The target is a DUF1579 domain-containing protein from Aquimonas.

Here is the target sequence: MDPSQDIDLLATLCGDWEGVTRLHAGHAAHPEHTSSAWLRCVQAGTPTRARLRYVWTFEDRIREGHLLLAVDPGSRRASGAWMDSGVGGAVGGAEVLALRGWLDESGLLRLSGQGGEGISADWTWRLELDCPEPTRLELRLYTISPQGEEELAASAEYRR

And here is the starting binder: MSSIVSGLNLSEILKMIEELSFKDKEERKWFKAAYPEIKETFDEEELKEFFAERLEFLLKQREQ

This is the structural model for those sequences.
Amino acid sequence: MDPSQDIDLLATLCGDWEGVTRLHAGHAAHPEHTSSAWLRCVQAGTPTRARLRYVWTFEDRIREGHLLLAVDPGSRRASGAWMDSGVGGAVGGAEVLALRGWLDESGLLRLSGQGGEGISADWTWRLELDCPEPTRLELRLYTISPQGEEELAASAEYRR
Amino acid sequence: MSSIVSGLNLSEILKMIEELSFKDKEERKWFKAAYPEIKETFDEEELKEFFAERLEFLLKQREQ
């Protein structure tokens, strides 16, 4: 495997994607919801950095999430910044969440960060970005309670 | 990008986001904890573009 091909992972995601977002009826007791969705990925300076904007709808309002991602090609360590208007509650308002994680050998990018103040203050968010096929992109958002209970809060599946 | 946002530097963008979004001291405290870590990874232009998109969204949201 050529190390430069690992550098190109985020660059290969660049472009426009269309798909579906699902809000899962987890511990929050909300009914399951689906929505058409879009995602745009652009390079943020270098091939190992990218900026993503994803869009979906809930209760007739547009919701947006923003990700800034970096992957170190040598160590495969990943870092990010995340803001979301709909899923994260306290995080989704005005707050940014710092993320850290790894790009594993299967090509799954896994990042996590601690929740914000209020109801989610002691909670962990885990974000997974997965490209199982060249034309399919999956984004999965998990919450992990202070007691270690993991739930899938939202997922999106995009195609191009 | 609106001409208003495109003319702002990162500091000005962050100030507007704070004014539009942070309603109390707890939200501001959380941002203060997270931002230094993010700044270690991403340069000023990357952060400017990232937060500029958020500011555009917040401004659009308030017009409704």

Every structure and every effect described here comes from computational prediction, and none from measurement.

We begin in the binder's helix 4, where the E46N swap sharply compromises predicted affinity for the target. E46 rests on the target's A44 and forms a salt bridge with its R49. Asparagine keeps the A44 contact but has no charge to pair with arginine, and the binder's W30, T41 and F50 each give up a contact. With several things shifting, we cannot pin the drop on the salt bridge alone.

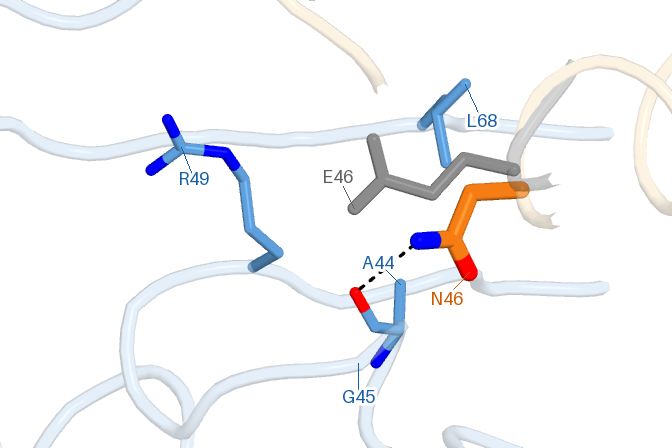
E46N beside target A44 and R49, with the old side chain gray, the new one orange and the target's residues blue. Dashes in these pictures mark polar contacts in a single prediction; the text counts only contacts that most of the models share.

Carrying E27L in helix 3 and F57L in helix 4, the binder is predicted to be much weaker than the template, our best design so far. Position 27 only grazes the target's E95, before and after. F57 lies against the target's E64 and S85, while the smaller leucine reaches only S85. Losing the ring may matter, but the two swaps cannot be separated.

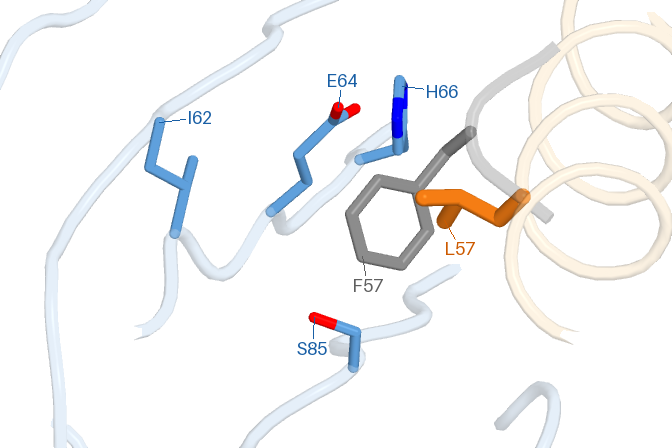
F57L near target E64 and S85.

With the template as the baseline, the pair E49R and F50V, both in helix 4, lowers predicted affinity steeply. E49 normally forms a salt bridge with the target's R51, and F50 spreads across the target's R51, H66, L67, L68, A81 and M83. The mutant cannot be placed on the target with confidence. Arginine facing arginine could repel, and valine could leave a cavity; either or both may be responsible.

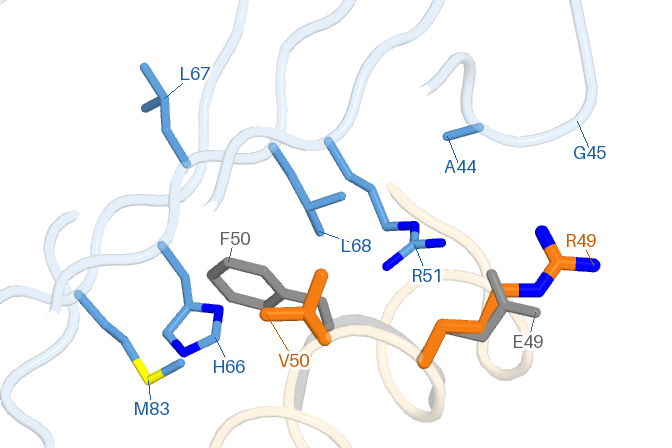
F50V and E49R near target R51, H66, L68 and M83.

One would expect the R54I mutant, from the modelling, to bind more tightly than the template. In helix 4, R54 lies on the target's M83 and hydrogen bonds to the backbone of its G93. Isoleucine gives up that bond, keeps M83 and adds the target's H66. A compact, greasy side chain apparently suits the methionine and the histidine ring better than a long, charged one. R54I joins the template.

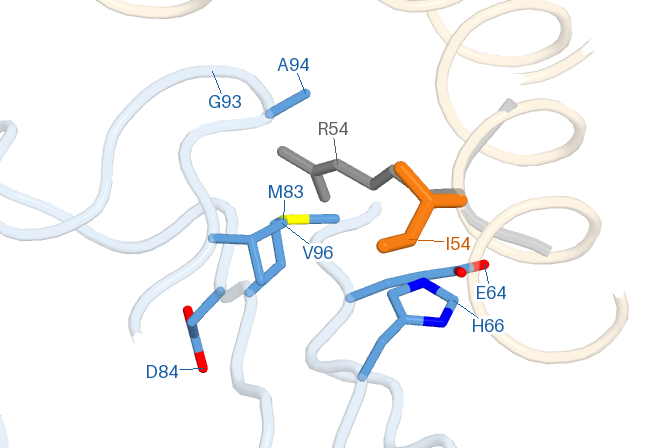
R54I among target H66, M83 and G93.

There is reason to expect that K29R, in helix 3, makes binding neither stronger nor weaker. The lysine leans on E117 in a target loop, whereas the arginine finds no stable partner despite having the same charge. That contact seems to contribute little, and K29 stays.

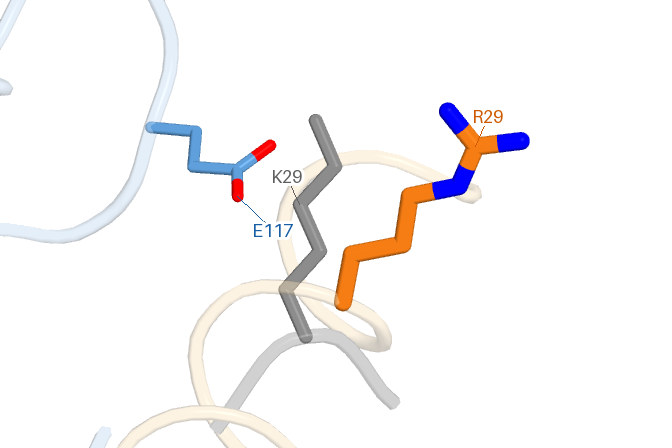
K29R near target E117.

The F42I swap severely compromises predicted affinity. F42 sits in the loop between the binder's helices 3 and 4, covering the target's L68, L69, A70 and G80. With isoleucine, no reliable bound arrangement emerges. Alanine and glycine leave room on the face of a sheet, and a broad ring probably fills it in a way that a shorter, branched side chain cannot.

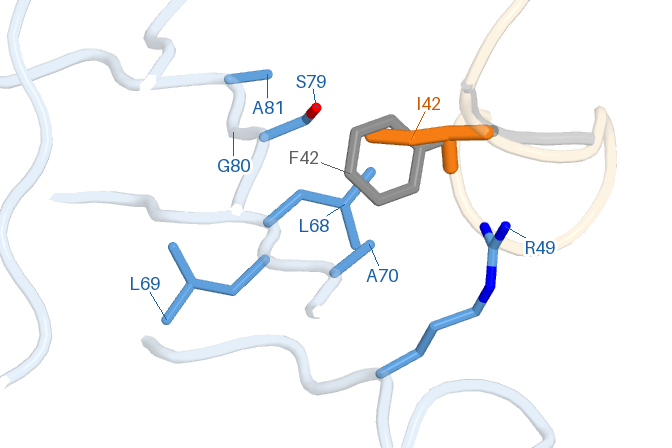
F42I, laid onto the earlier design's pose, near target L68, L69, A70 and G80.

Carrying A34S in helix 3, the binder is predicted to be no different in strength from the template. Alanine and serine both just brush the target's V96 and A98. The binder's W30 and F51 pick up contacts, to no evident benefit. There seems to be room for a hydroxyl here, but we keep alanine.

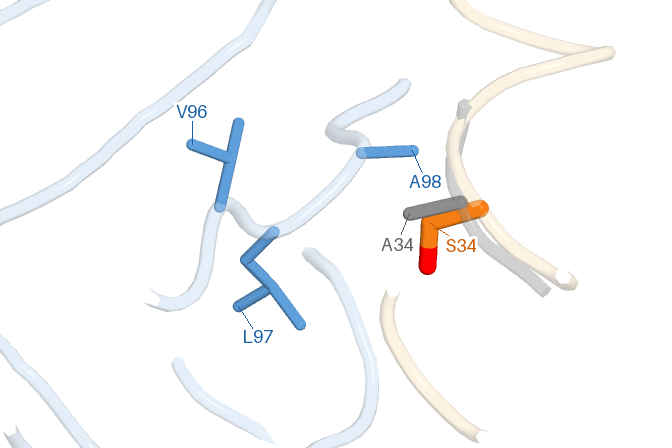
A34S near target V96 and A98.

Against the template, E46P keeps predicted affinity at baseline. Like the earlier asparagine, proline holds on to the target's A44 and loses the salt bridge with its R49, so that bridge is dispensable, at least in this template. Proline often fits near the start of a helix, which may help, but the contacts do not explain why these two mutants differ so much. E46 remains.

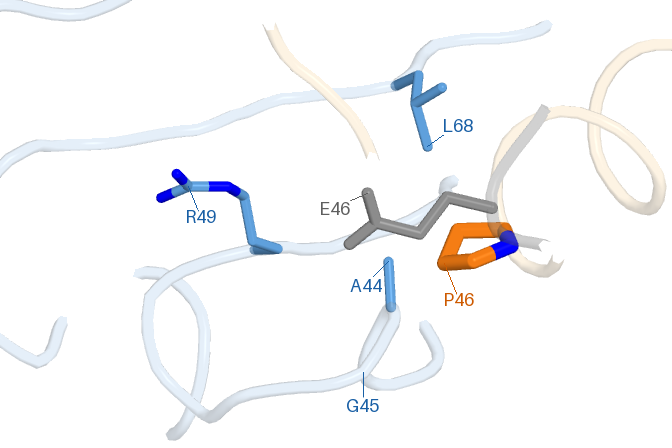
E46P beside target A44 and R49.

One would expect the mutant with I54V and F57I, both in helix 4, to bind more weakly than the template. Valine keeps the target's M83 but trades H66 for V96. At position 57, isoleucine keeps the target's E64 and gains M83, yet lets go of R63 and S85. Both side chains shrink, which plausibly leaves this patch less well covered, though we cannot divide the cost between them.

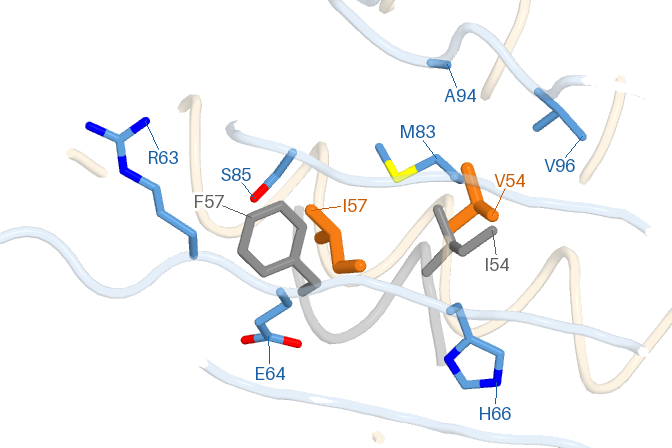
F57I and I54V near target R63, E64, H66, M83 and S85.

The prediction for E26D, in helix 3, is that binding becomes neither stronger nor weaker. Glutamate rests against the target's E117, and aspartate, one carbon shorter, hardly reaches it. Contact between two acids is unlikely to be worth much, so we stay with E26.

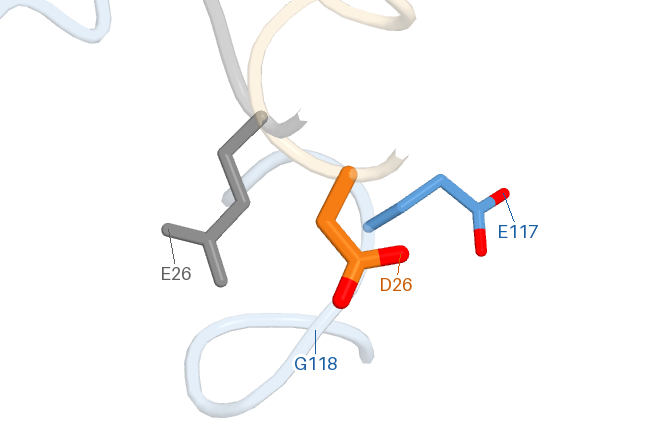
E26D near target E117 and G118.

The F50Y swap spares predicted affinity. Tyrosine preserves the ring's packing on the target's H66, L67, L68 and A81, exchanges V96 for R51, and hydrogen bonds to the target backbone at H66, A81 and M83. Why no gain? Perhaps the new bonds only repay the cost of taking a hydroxyl out of water. The template keeps F50.

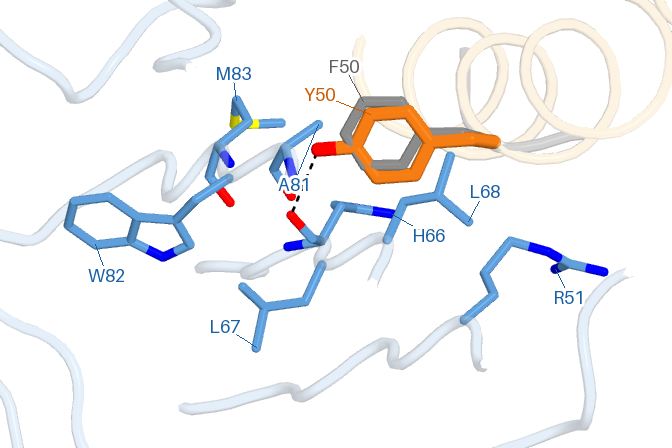
F50Y among target R51, H66, L67, L68, A81 and M83.

Carrying I38L in helix 3 and F57Y in helix 4, the binder is expected to hold on about as well as the template. Leucine covers the target's A81 and A98 just as isoleucine does. Tyrosine stays on the target's E64, loses R63 and now meets S85 through a hydrogen bond. Both swaps preserve the character of the side chain, which may be why the pair is tolerated. Neither is adopted.

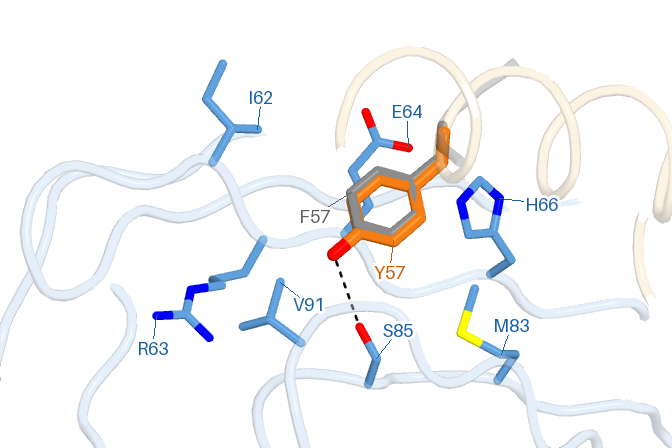
F57Y near target R63, E64 and S85.

Relative to the template, E49Q leaves predicted affinity at baseline. Glutamine still lies against the target's R51, with a hydrogen bond in place of the salt bridge. A neutral polar partner seems sufficient here, perhaps because the binder's E53 also offers that arginine a negative charge. E49 stays.

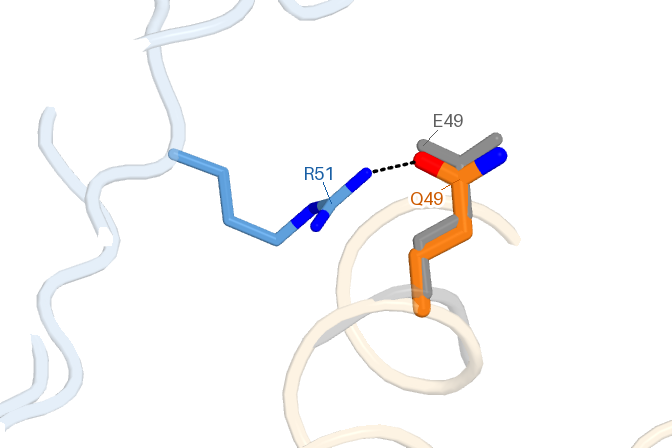
E49Q beside target R51.

One would expect the F22N mutant to bind just as tightly as the template. This position is in the binder loop before helix 3. F22 touches the target's A94 and E95 in the starting design, but in the current template it has no lasting contact, and neither does asparagine. There is apparently little to lose, and F22 is retained.

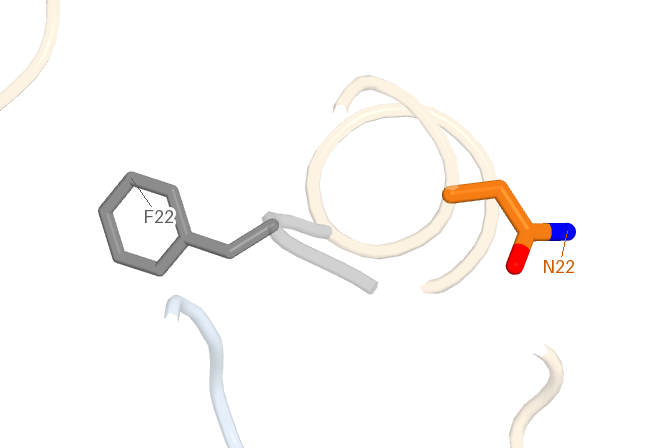
F22N, with the old binder laid onto the new pose and no target residue close enough to be drawn.

There is reason to expect that K29Q leaves binding neither stronger nor weaker. Glutamine leans on the target's E117 much as lysine does. Together with the arginine mutant, this suggests that neither the charge nor the contact counts for much. Again we keep K29.

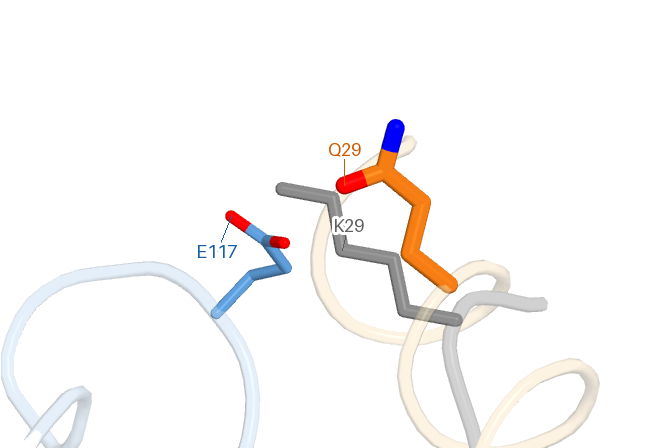
K29Q beside target E117.

The E53K swap, in helix 4, compromises predicted affinity. The glutamate forms a salt bridge with the target's R51; lysine loses it and only skims the target's H66. The binder's E49 also stops packing against R51. The likely trouble is a positive charge placed beside an arginine that previously had an acidic partner.

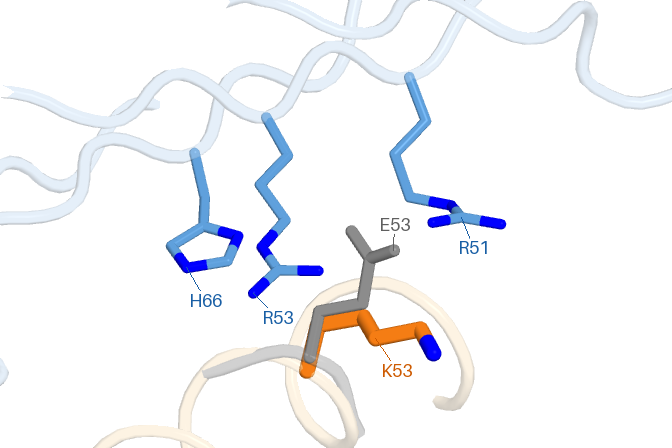
E53K near target R51, R53 and H66.

Carrying I54T, the binder is predicted to be weaker than the template. Threonine still touches the target's M83, but it hydrogen bonds to H66 where isoleucine packs against it. As with the original arginine, a polar side chain makes a hydrogen bond and still fares worse than isoleucine. Nonpolar coverage appears to be worth more here.

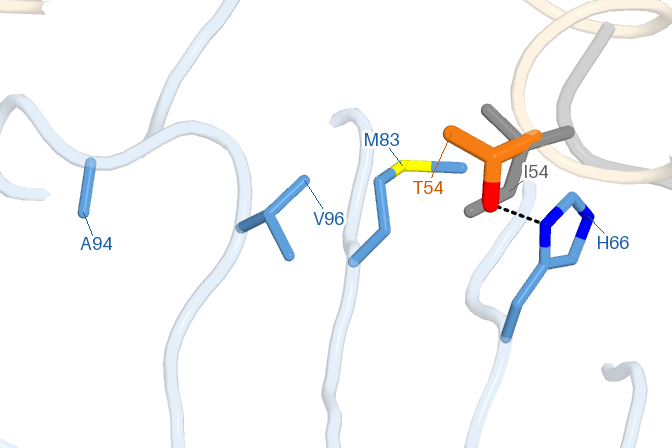
I54T beside target H66 and M83.

With the template as the baseline, S21G in the loop before helix 3 and W30N within that helix together raise predicted affinity. S21 has no consistent contact, whereas glycine forms a backbone-to-backbone hydrogen bond with the target's A94, perhaps thanks to its flexibility. W30 lies on the target's E95 and V96. Asparagine leaves V96, packs against E95 and G116, and hydrogen bonds to E95 and the backbone of E117. A small polar group plausibly suits these acidic loops.

Meanwhile, the binder's F22 settles on the target's A94 and its F31 on V96, although its E27 comes close to the like-charged E95. We cannot credit either swap alone, and both enter the template.

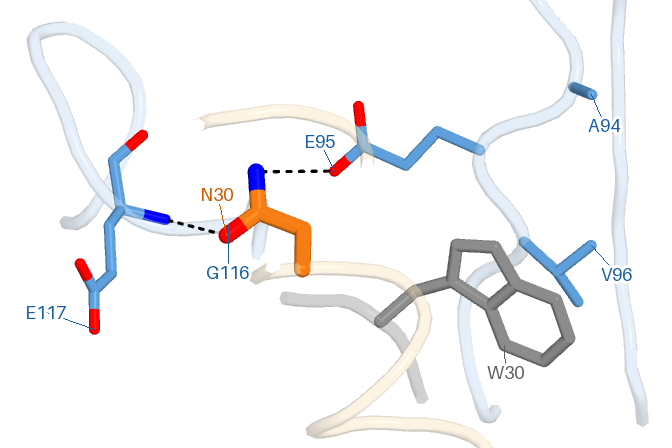
W30N among target E95, V96, G116 and E117.

One would expect E53K, made now in this updated template, to bind far more weakly. Once more, lysine gives up the salt bridge with the target's R51 and scarcely reaches its H66. This time the binder's I38 also loses the target's V96. Seeing a penalty in two backgrounds strengthens the case against a positive charge here.

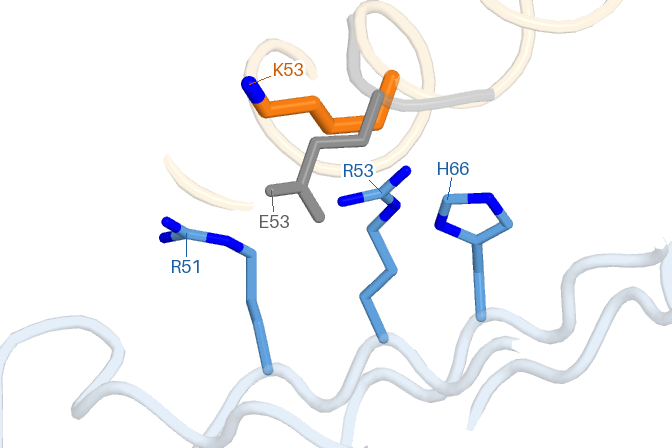
E53K in the updated template, near target R51, R53 and H66.

The best design overall therefore carries S21G, W30N and R54I, and it is predicted to bind better than the starting design, with a confidently modelled interface.

Here is its sequence: MSSIVSGLNLSEILKMIEELGFKDKEERKNFKAAYPEIKETFDEEELKEFFAEILEFLLKQREQ

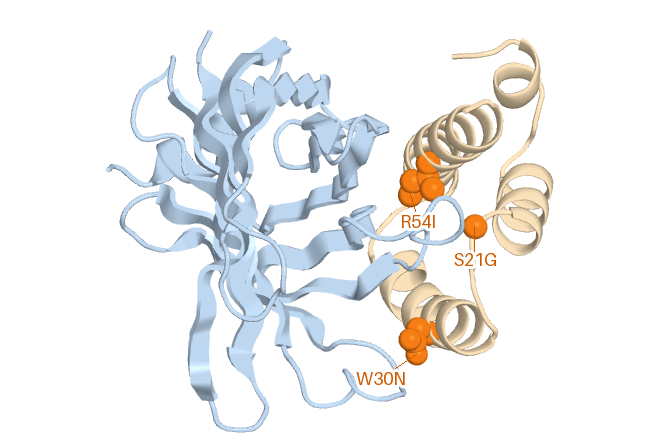
The whole final complex, with the target pale blue, the binder pale orange and the side chains that differ from the start as orange spheres.

So what does this target want? The predictions favor nonpolar coverage of its sheet. That means phenylalanine at binder position 42, over target L68, L69, A70 and G80, and phenylalanine or tyrosine at 50, over target H66 to L68 and A81. Between them in sequence, position 46 accepts glutamate or proline. Position 38 takes a hydrophobic side chain against target A81 and A98, and 54 does best with isoleucine against target H66 and M83. A ring at 57, beside target E64 and S85, looks preferable, although that position is only ever changed alongside another.

For the polar contacts, the predictions favor glutamate at binder position 53 and glutamate or glutamine at 49, both facing target R51. Along the target's loops, they favor glycine at 21 together with asparagine at 30. Binder positions 22, 26, 29 and 34 tolerate the swaps tried.

They argue against isoleucine at 42, asparagine at 46, lysine at 53, and arginine or threonine at 54, and against the combinations E49R with F50V, E27L with F57L, and I54V with F57I. In these models, an extra hydrogen bond is no guarantee of tighter binding, and keeping the sheet well covered appears to matter more.